# An antibody Fv against bacterial chromosome partitioning protein ParB

ParB target sequence: MLALRPTQFAIGMREVDRKTAKFRALGRKKLKAYLRRHPLPVVVGPGGVEHVVDGHHHLRACWEAGHRRVFIDVKADYSRLSSADFWVAMRKSSWTHLYDEFGGGPHRPQRLPEDIRGAADDAYRSLAWAVRRAGGFKKSAMLYAEFKWADFFRENLLIGHGVEAFDRAVKEGLRLCRSRESRRLPGAER

Starting Fv sequence (VH and VL): VH: QVQLEQSGAEVKKPGSSVKVSCKASGPSFSRRIISWVRQAPGQGLEWMGRIATLLGTANYAQKFQGRVTFTADKSTATSYMELRSLKSEDTAVYYCARRNRGDGHHGLGVWGLGTTVTVSS VL: DIVMTQSPLSLPVIPGEPASISCRSSQSLVNFNGNNFLDWYLQKPGQSPQLLIYLASNRASGVPDRFSGSGSGTDFTLTISRVEAEDVGVYYCLQYLEHIPRTFGGGTKLEIK

Predicted starting complex, target first:
Amino acid sequence: MLALRPTQFAIGMREVDRKTAKFRALGRKKLKAYLRRHPLPVVVGPGGVEHVVDGHHHLRACWEAGHRRVFIDVKADYSRLSSADFWVAMRKSSWTHLYDEFGGGPHRPQRLPEDIRGAADDAYRSLAWAVRRAGGFKKSAMLYAEFKWADFFRENLLIGHGVEAFDRAVKEGLRLCRSRESRRLPGAER
Amino acid sequence: QVQLEQSGAEVKKPGSSVKVSCKASGPSFSRRIISWVRQAPGQGLEWMGRIATLLGTANYAQKFQGRVTFTADKSTATSYMELRSLKSEDTAVYYCARRNRGDGHHGLGVWGLGTTVTVSS
Amino acid sequence: DIVMTQSPLSLPVIPGEPASISCRSSQSLVNFNGNNFLDWYLQKPGQSPQLLIYLASNRASGVPDRFSGSGSGTDFTLTISRVEAEDVGVYYCLQYLEHIPRTFGGGTKLEIK
Repeated sequence: MLALRPTQFAIGMREVDRKTAKFRALGRKKLKAYLRRHPLPVVVGPGGVEHVVDGHHHLRACWEAGHRRVFIDVKADYSRLSSADFWVAMRKSSWTHLYDEFGGGPHRPQRLPEDIRGAADDAYRSLAWAVRRAGGFKKSAMLYAEFKWADFFRENLLIGHGVEAFDRAVKEGLRLCRSRESRRLPGAER
Repeated sequence: QVQLEQSGAEVKKPGSSVKVSCKASGPSFSRRIISWVRQAPGQGLEWMGRIATLLGTANYAQKFQGRVTFTADKSTATSYMELRSLKSEDTAVYYCARRNRGDGHHGLGVWGLGTTVTVSS
Repeated sequence: DIVMTQSPLSLPVIPGEPASISCRSSQSLVNFNGNNFLDWYLQKPGQSPQLLIYLASNRASGVPDRFSGSGSGTDFTLTISRVEAEDVGVYYCLQYLEHIPRTFGGGTKLEIK
């Protein structure tokens, strides 16, 4: 599990926390069955190193729930490529998101964390997840759709401290979803 | 290149009010949070508050709560700071500031030139 | 409010020599990711403030690499490895772990001797 390399710097820890609670509630047998039904997409890179290209929140939640194994689905094998050519291919396939927990970047892929424990919390990524769950926008098949919403919220509101501050930010996010300025974002309904 | 253009210097009497404008020029005016900062003569910088201009949501430092109002006009890309019941202690240079376009952090990379407000009888 | 204390208040330097400015906060500025929510600003004479360092240690775009930030938690340092005449002004730290209010340090005036 920790041998899987992330392909993004940031995650939403509030989404992780909810998934972690879900995984802890299932028990070992049911969790294993669940994980088998939801394999993580992986690309094999130089030296045979496996990179997770989707499901970083799922992977982190498994770790936080104390579970050490996940099921994978290999999407491509680039083990023959140089490191430089590997990352060119990964960018071309949209199998990496090289923006940090503040939305800054792009950064060099060599700065990516070595394992899922190093993925940092982006509160605005958590906000995008929470606003979507509250009905603000539809889930989209577009890669990194919720990071696009995270960036929109980052530009147009500030998340304060504490649980009540996050709930207020969700209400502001729902109002922002009704704005004309959000119409181009993936899953926008208005 | 984004610039913040502030209104000109003002001389005011105690008890009056002042309204300072901050107009964004250049590309991409629609996505910003504007901070207001003041500096009394010979003194340090003092953060007054901020406005999220898309929804018009403002928050103020407690010291200014009740005396200051921030507003924004999206159509002109202009934010306003109004300070009421002026005292001589409000003599200062008033700055608007925001983060750079494209930066992920909230550091104040873009500053107006400042508006001098002098409160004297 | 988070109180920010800078030292020294005034710092005379000889061009070409290093300079060091200290900033201390009344509480830790670290979030759970380990990031320190502290900026450094320079206000040159007659000018608006300019961002030098964000998140304690990252240089803003266009800032010369002679400027560096260090520290964590409650104690932070801005270092200029070789002071130049254009570095004259007042340096401020700013905490933004608390957004309402954000709070500046009292400033450090850097002067050429």

The structures here are computed, and every effect on binding is a prediction drawn from them rather than a measurement.

## The VH loops

Does predicted binding rise after VH R32H/I33T/L55V/G104W, numbering sequentially along each chain? In the starting design, VH Ile33 rests on target Leu157, and VH Leu55 on target Arg175 and Leu176. VH Arg32 grazes target Glu155 and Asn156, and VH Gly104 grazes the target's Phe102 loop and Arg154.

No, it is predicted to fall sharply, and the starting design is kept. The variant has no reliable modelled pose, so contacts cannot show which replacement does the damage.

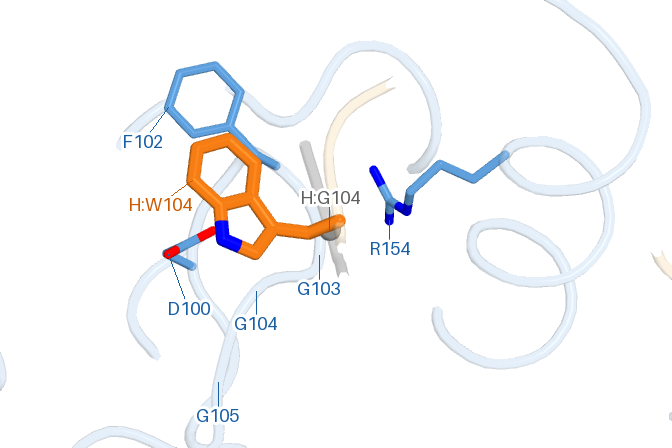
VH G104W is shown with the old side chain in gray, the new one in orange, and target residues including Phe102, Gly103 and Arg154 in blue. These views use one predicted model apiece and draw its polar contacts as dashes; a bond that most other predictions lack is treated as absent in the text.

How would VH S30I/G104R change the interaction, given that VH Ser30 only brushes target Asn156 and VH Gly104 sits lightly against the target's Phe102 loop?

It is predicted to weaken it. VH Ile30 finds no steady partner. VH Arg104 lies along target Phe102, Gly103 and Gly104, hydrogen-bonds to the Gly103 backbone and forms a salt bridge with target Asp151. However, it also approaches the positive target Arg154, and VL Phe37 loses target Phe102. These costs may outweigh the new bonds.

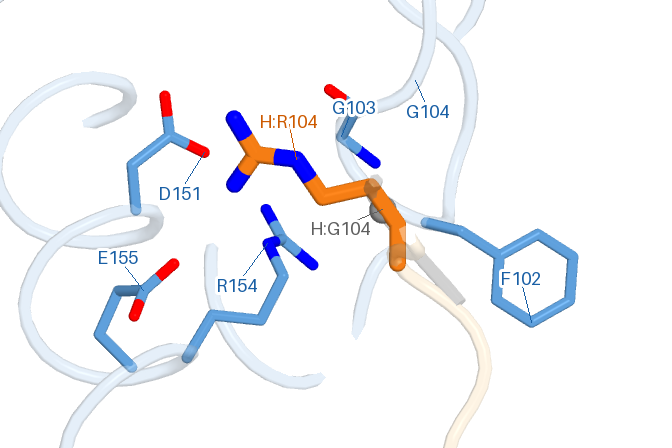
VH G104R is shown with target Phe102, Gly103, Asp151 and Arg154.

Could VH S30A/G104F, at the same two lightly touching positions, give the binder a tighter modelled hold?

No, the predicted hold is far looser. VH Ala30 makes no lasting contact, while VH Phe104 leans on target residues Phe102 to Gly104. VL Phe37 again loses target Phe102, suggesting that bulk at VH 104 disturbs the neighbouring packing, although VH Ser30 is also replaced in both variants.

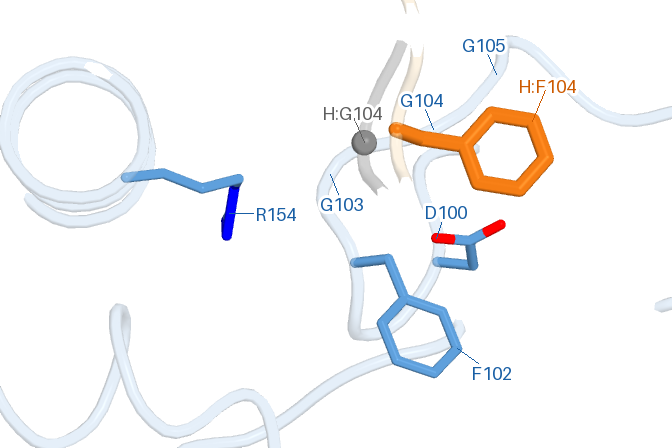
VH G104F is shown with target Asp100, Phe102, Gly103 and Arg154.

What happens to binding with VH R99W/H105L, where VH Arg99 has a salt bridge to target Glu155 and VH His105 just reaches target Phe102?

Predicted binding gets weaker. VH Trp99 sits against target Glu155 and VH Leu105 against target Arg154, while VL Asn33 loses its packing with target Asp121. Nonpolar contact with charged residues is probably a poor exchange for a salt bridge.

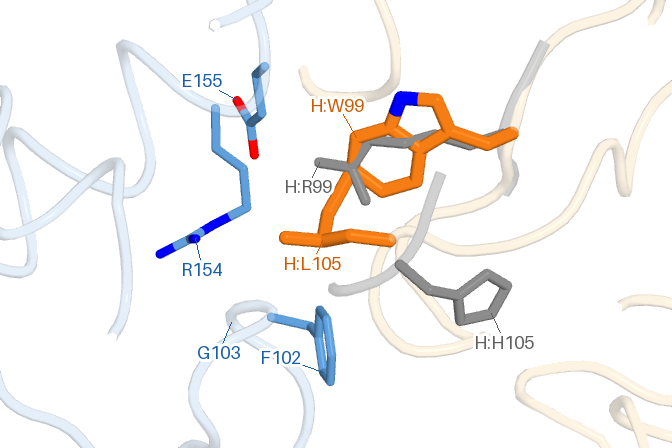
VH R99W/H105L is shown with target Phe102, Gly103, Arg154 and Glu155.

## CDR-H2 and the VL loops

Would a variant with VH L54V and VL H99P be predicted to bind less well than the best design so far? VH Leu54 nestles among target Phe152, Asn156, Leu176 and Glu181, and VL His99 touches target Leu158.

Yes, it is expected to bind less well. The shorter VH Val54 no longer reaches target Phe152, and VL Pro99 meets target Gly160 instead of Leu158. VH Ile33 gains target Asn156, but CDR-L1 loses contacts with target Glu101, Phe102 and Ala120. The cost could come from either chain.

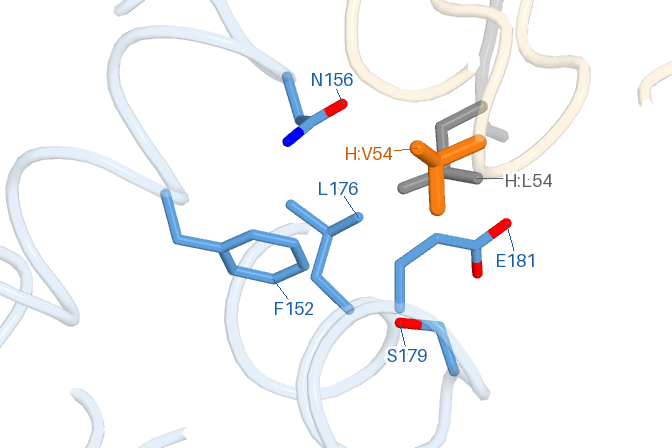
VH L54V is shown with target Phe152, Asn156, Leu176 and Glu181.

Would VL F37Y, which adds a hydroxyl to a ring resting on target Phe102, be expected to make the Fv bind any differently?

Yes, it is predicted to bind far more weakly, and no dependable pose emerges. Since the hydroxyl is the only change, this site may lack room for it or a partner for its hydrogen bond.

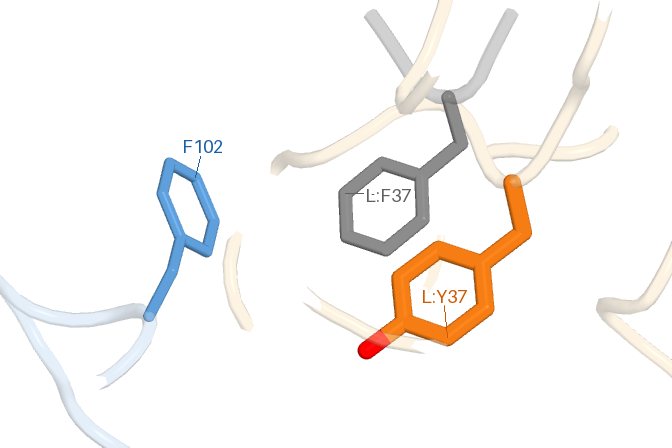
VL F37Y is shown with target Phe102.

Does predicted binding rise after VH L55Y/G104I? VH Leu55 lies against target Arg175 and Leu176, and VH Gly104 skims the target's Phe102 loop.

No, computed binding falls steeply, with no trustworthy pose to inspect. Both replacements add bulk, so crowding is plausible. That fits the other variants at VH 104, though none changes that position alone.

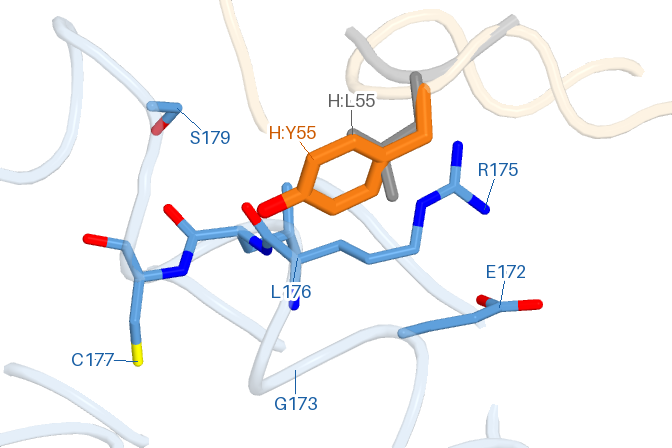
VH L55Y is laid onto the earlier design's pose, beside target Glu172, Arg175 and Leu176.

How would VH N100G with VL F37L change the interaction? VH Asn100 has no stable target contact, and VL Phe37 rests on target Phe102.

It is predicted to strengthen it, and this variant becomes the best design so far. VH Gly100 has no stable contact either, and VL Leu37 only grazes target Phe102. VH Ile33 gains target Glu155, while VH Lys74 loses its salt bridge to target Glu181. These contacts do not readily explain the gain. A more flexible CDR-H3 or a smaller VL side chain might ease the fit.

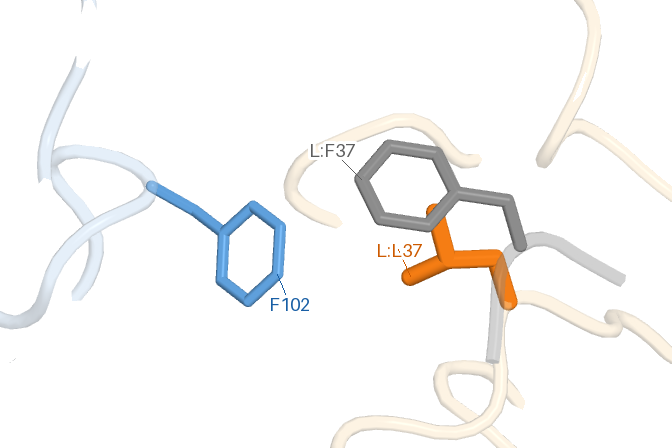
VL F37L is shown with target Phe102.

Could VH A52T/L55T tighten the predicted hold? VH Ala52 brushes target Asn156 and Leu157, and VH Leu55 now lies across target Glu172, Arg175 and Leu176.

No, the modelled hold stays similar, so neither replacement is kept. VH Thr52 hydrogen-bonds to target Glu172 and the Asn156 backbone. VH Thr55 still touches target Arg175 and Leu176, and its backbone bonds to that arginine. VH Arg50 gains a salt bridge to target Glu172, while VH His106 loses target Phe102. The new polar bonds may only repay the cost of shedding water and losing leucine's nonpolar surface.

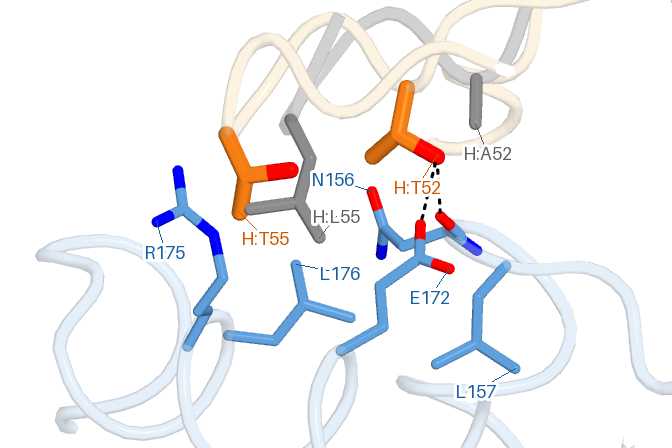
VH A52T/L55T is shown with target Asn156, Leu157, Glu172, Arg175 and Leu176.

What happens if we go with VH R31K and VL N33L? VH Arg31 forms a salt bridge with target Glu155, while VL Asn33 fits against target Ala120 and Asp121 and hydrogen-bonds to the latter's backbone.

Predicted binding gets much weaker, and the pose becomes uncertain. Lysine preserves the positive charge, whereas a leucine side chain cannot hydrogen-bond. That makes the VL replacement the likelier cause, without clearing the VH one.

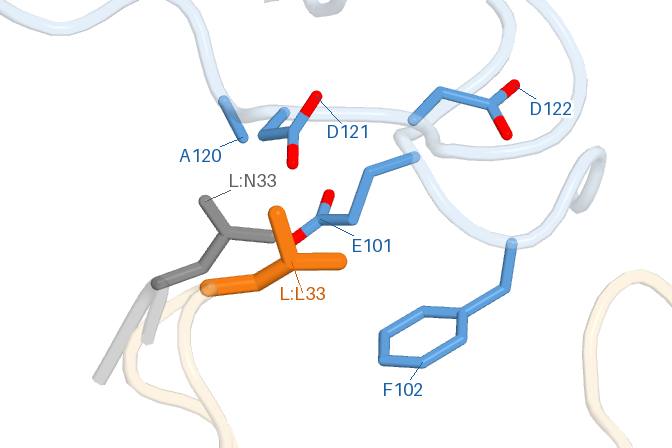
VL N33L is laid onto the earlier design's pose, beside target Glu101, Phe102, Ala120 and Asp121.

Would VH L54I/L55K with VL F32Q/N33W be expected to bind less well than the best design so far? The two VH leucines cover the helical surface around target Leu176, VL Phe32 touches target Asp121, and VL Asn33 bonds to that residue's backbone.

Yes, it is predicted to bind far less well, and the variant cannot be placed with confidence. Putting a charge against target Leu176 and replacing a small hydrogen-bonding side chain with tryptophan could both hurt, but the replacements cannot be judged separately.

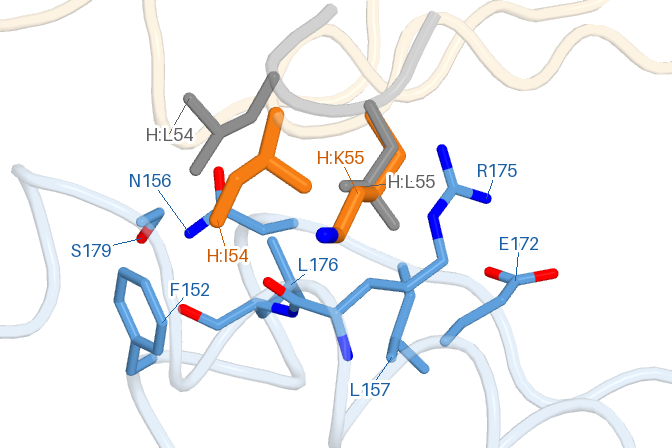
VH L54I/L55K is laid onto the earlier design's pose, beside target Phe152, Asn156, Arg175 and Leu176.

## CDR-H2, CDR-H1 and the target helices

Would VH T53L make any difference to computed binding, when VH Thr53 has no steady contact with the target?

Yes, the variant is predicted to bind more strongly and becomes the best design so far. VH Leu53 has no steady contact either. Elsewhere, the VH Leu55 backbone gains a hydrogen bond to target Arg175 and the VL Leu97 backbone gains one to target His161, while VH His106 loses target Phe102. The benefit appears indirect, perhaps arising from how CDR-H2 settles.

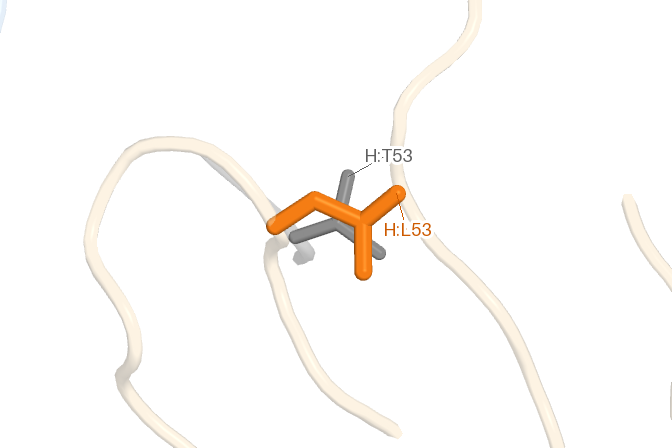
VH T53L is shown with no target residue close enough to draw.

Does modelled binding rise after VH L54R/L55S? VH Leu54 contacts target Asn156, Leu176 and Glu181, and VH Leu55 contacts target Glu172, Arg175 and Leu176.

No, predicted binding drops a long way, leaving no convincing pose. A charged residue and a small polar one probably cannot replace the nonpolar cover that the leucines give target Leu176.

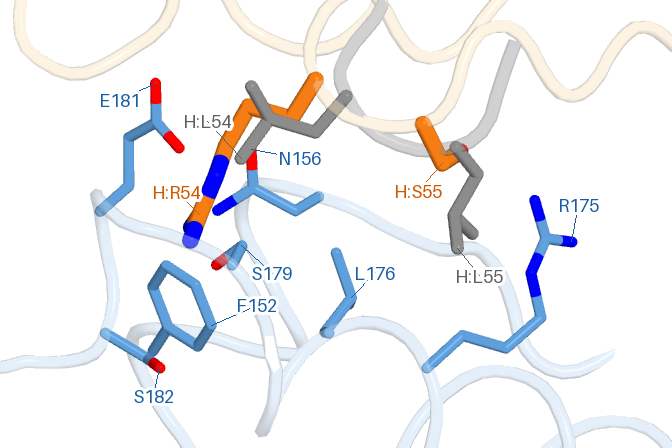
VH L54R/L55S is laid onto the earlier design's pose, beside target Asn156, Arg175, Leu176 and Glu181.

How would VH S30G/L55D with VL L97S/E98M change the interaction? VH Ser30 skims target Glu155 and Asn156, and VH Leu55 lies on the target's Leu176 helix. The VL Leu97 backbone bonds to target His161, which VL Glu98 just touches.

It is expected to weaken it greatly. The pose shifts, VH Asp55 pairs with target Arg168, and the other new residues find no stable partners. VH Arg31 and Arg32 lose contacts at target Glu155 and Asn156. The new salt bridge seems a poor substitute for the previous fit.

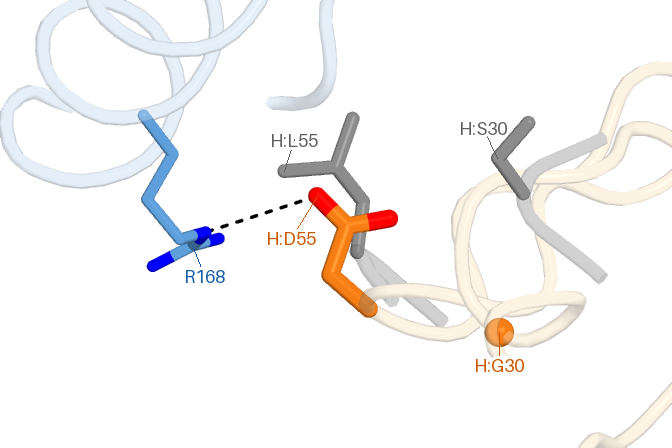
VH S30G/L55D is shown with target Arg168, with the old binder laid onto the new pose.

Could VH R32S give a tighter predicted hold? VH Arg32 now presses against and hydrogen-bonds to target Asn156, and its backbone bonds to the backbone of target Glu155.

No, the computed hold is much looser. VH Ser32 scarcely reaches either residue. Despite some new packing elsewhere, VH Arg31 and Ile33 lose their packing with target Glu155, and VL Asn33 loses target Ala120. Serine could in principle make the same backbone bond, so the long arginine side chain probably helps seat the whole loop.

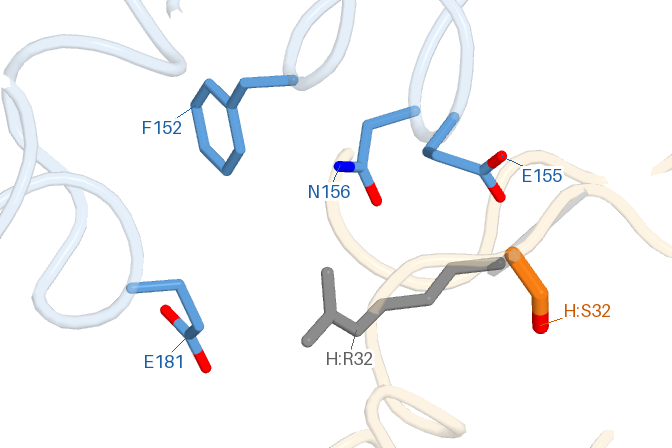
VH R32S is shown with target Phe152, Glu155, Asn156 and Glu181.

## CDR-H3, CDR-L3 and CDR-L1

What happens to binding with VH H106Y and VL F32S/H99V/I100D? VH His106 and VL His99 both rest on target Leu158, VL Phe32 rests on target Asp121, and VL Ile100 has no regular partner.

Predicted binding improves, and all these replacements are carried forward. VH Tyr106 hydrogen-bonds to target Asp100 and His107 and lies against target Phe102 and Gly104. Its neighbour VH His105 gains a bond to the target Phe102 backbone. The VL Asp100 backbone takes over from VL Leu97 in bonding to target His161, while VL Ser32 and Val99 make only glancing contact. Tyrosine's ring and hydroxyl look well suited to this partly polar target loop, but no variant isolates their contribution.

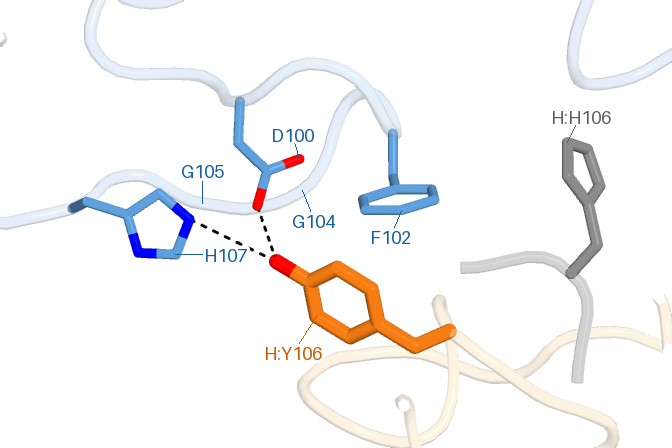
VH H106Y is shown with target Asp100, Phe102, Gly104 and His107, with the old binder laid onto the new pose.

Would the VL N33D variant be expected to bind less well than the best design so far? VL Asn33 still touches target Ala120 and Asp121 and bonds to the Asp121 backbone.

Yes, it is predicted to bind far less well. VL Asp33 holds no steady contact, and VL Asp100 loses its bond to target His161. Aspartate matches asparagine in size, but its side chain lacks the amide hydrogen-bond donor and is probably repelled by target Asp121.

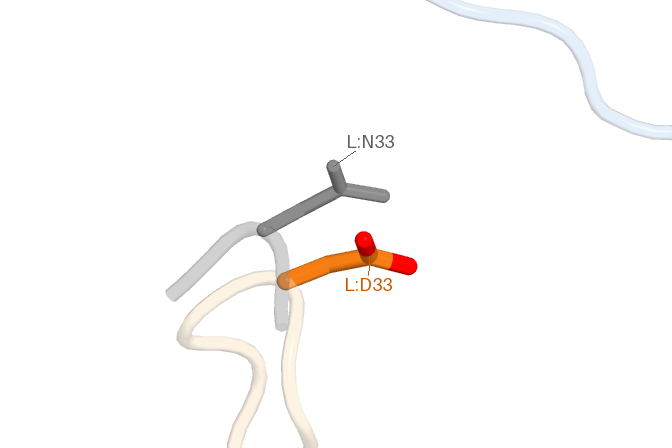
VL N33D is shown with the old binder laid onto the new pose and no target residue close enough to draw.

## The whole interface

The best design overall carries VH T53L/N100G/H106Y and VL F32S/F37L/H99V/I100D. It has a confidently modelled interface and is predicted to bind far better than the starting design.

Final sequence: VH: QVQLEQSGAEVKKPGSSVKVSCKASGPSFSRRIISWVRQAPGQGLEWMGRIALLLGTANYAQKFQGRVTFTADKSTATSYMELRSLKSEDTAVYYCARRGRGDGHYGLGVWGLGTTVTVSS VL: DIVMTQSPLSLPVIPGEPASISCRSSQSLVNSNGNNLLDWYLQKPGQSPQLLIYLASNRASGVPDRFSGSGSGTDFTLTISRVEAEDVGVYYCLQYLEVDPRTFGGGTKLEIK

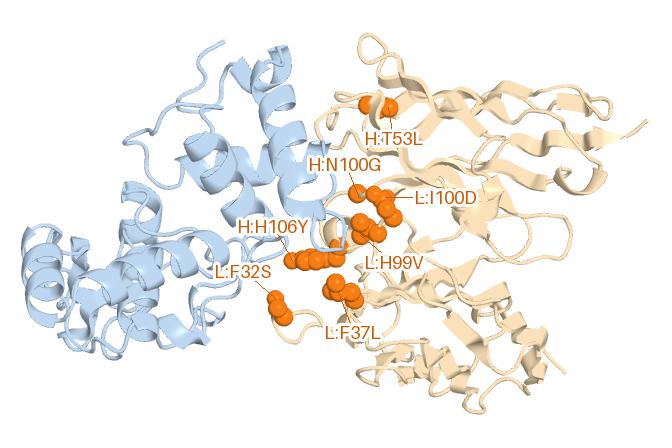
The final complex is shown with the target in pale blue, the binder in pale orange and side chains that differ from the start as orange spheres.

On the target's helices, the predictions favor leucines at VH 54 and 55 around target Leu176, arginine at VH 32 against target Glu155 and Asn156, and nonpolar VH Ile33 along target Glu155 to Leu158. Threonine at VH 55 is tolerated alongside VH Thr52. Leucine at VH 53 is predicted to help without any steady target contact.

On the target's loops, the predictions favor a neutral amide at VL 33 beside target Asp121. Target Phe102 is surrounded by VL Asn35, Leu37 and Leu55 and by VH His105 and Tyr106. Support for a modest nonpolar side chain at VL 37 and a hydrogen-bonding ring at VH 106 comes only from combined replacements.

The clearest things to avoid are serine at VH 32, aspartate at VL 33 and tyrosine at VL 37, each of which sharply weakens predicted binding on its own. Less directly, the predictions favor keeping glycine at VH 104 and keeping charge away from VH 54 and 55, even where a new salt bridge is within reach.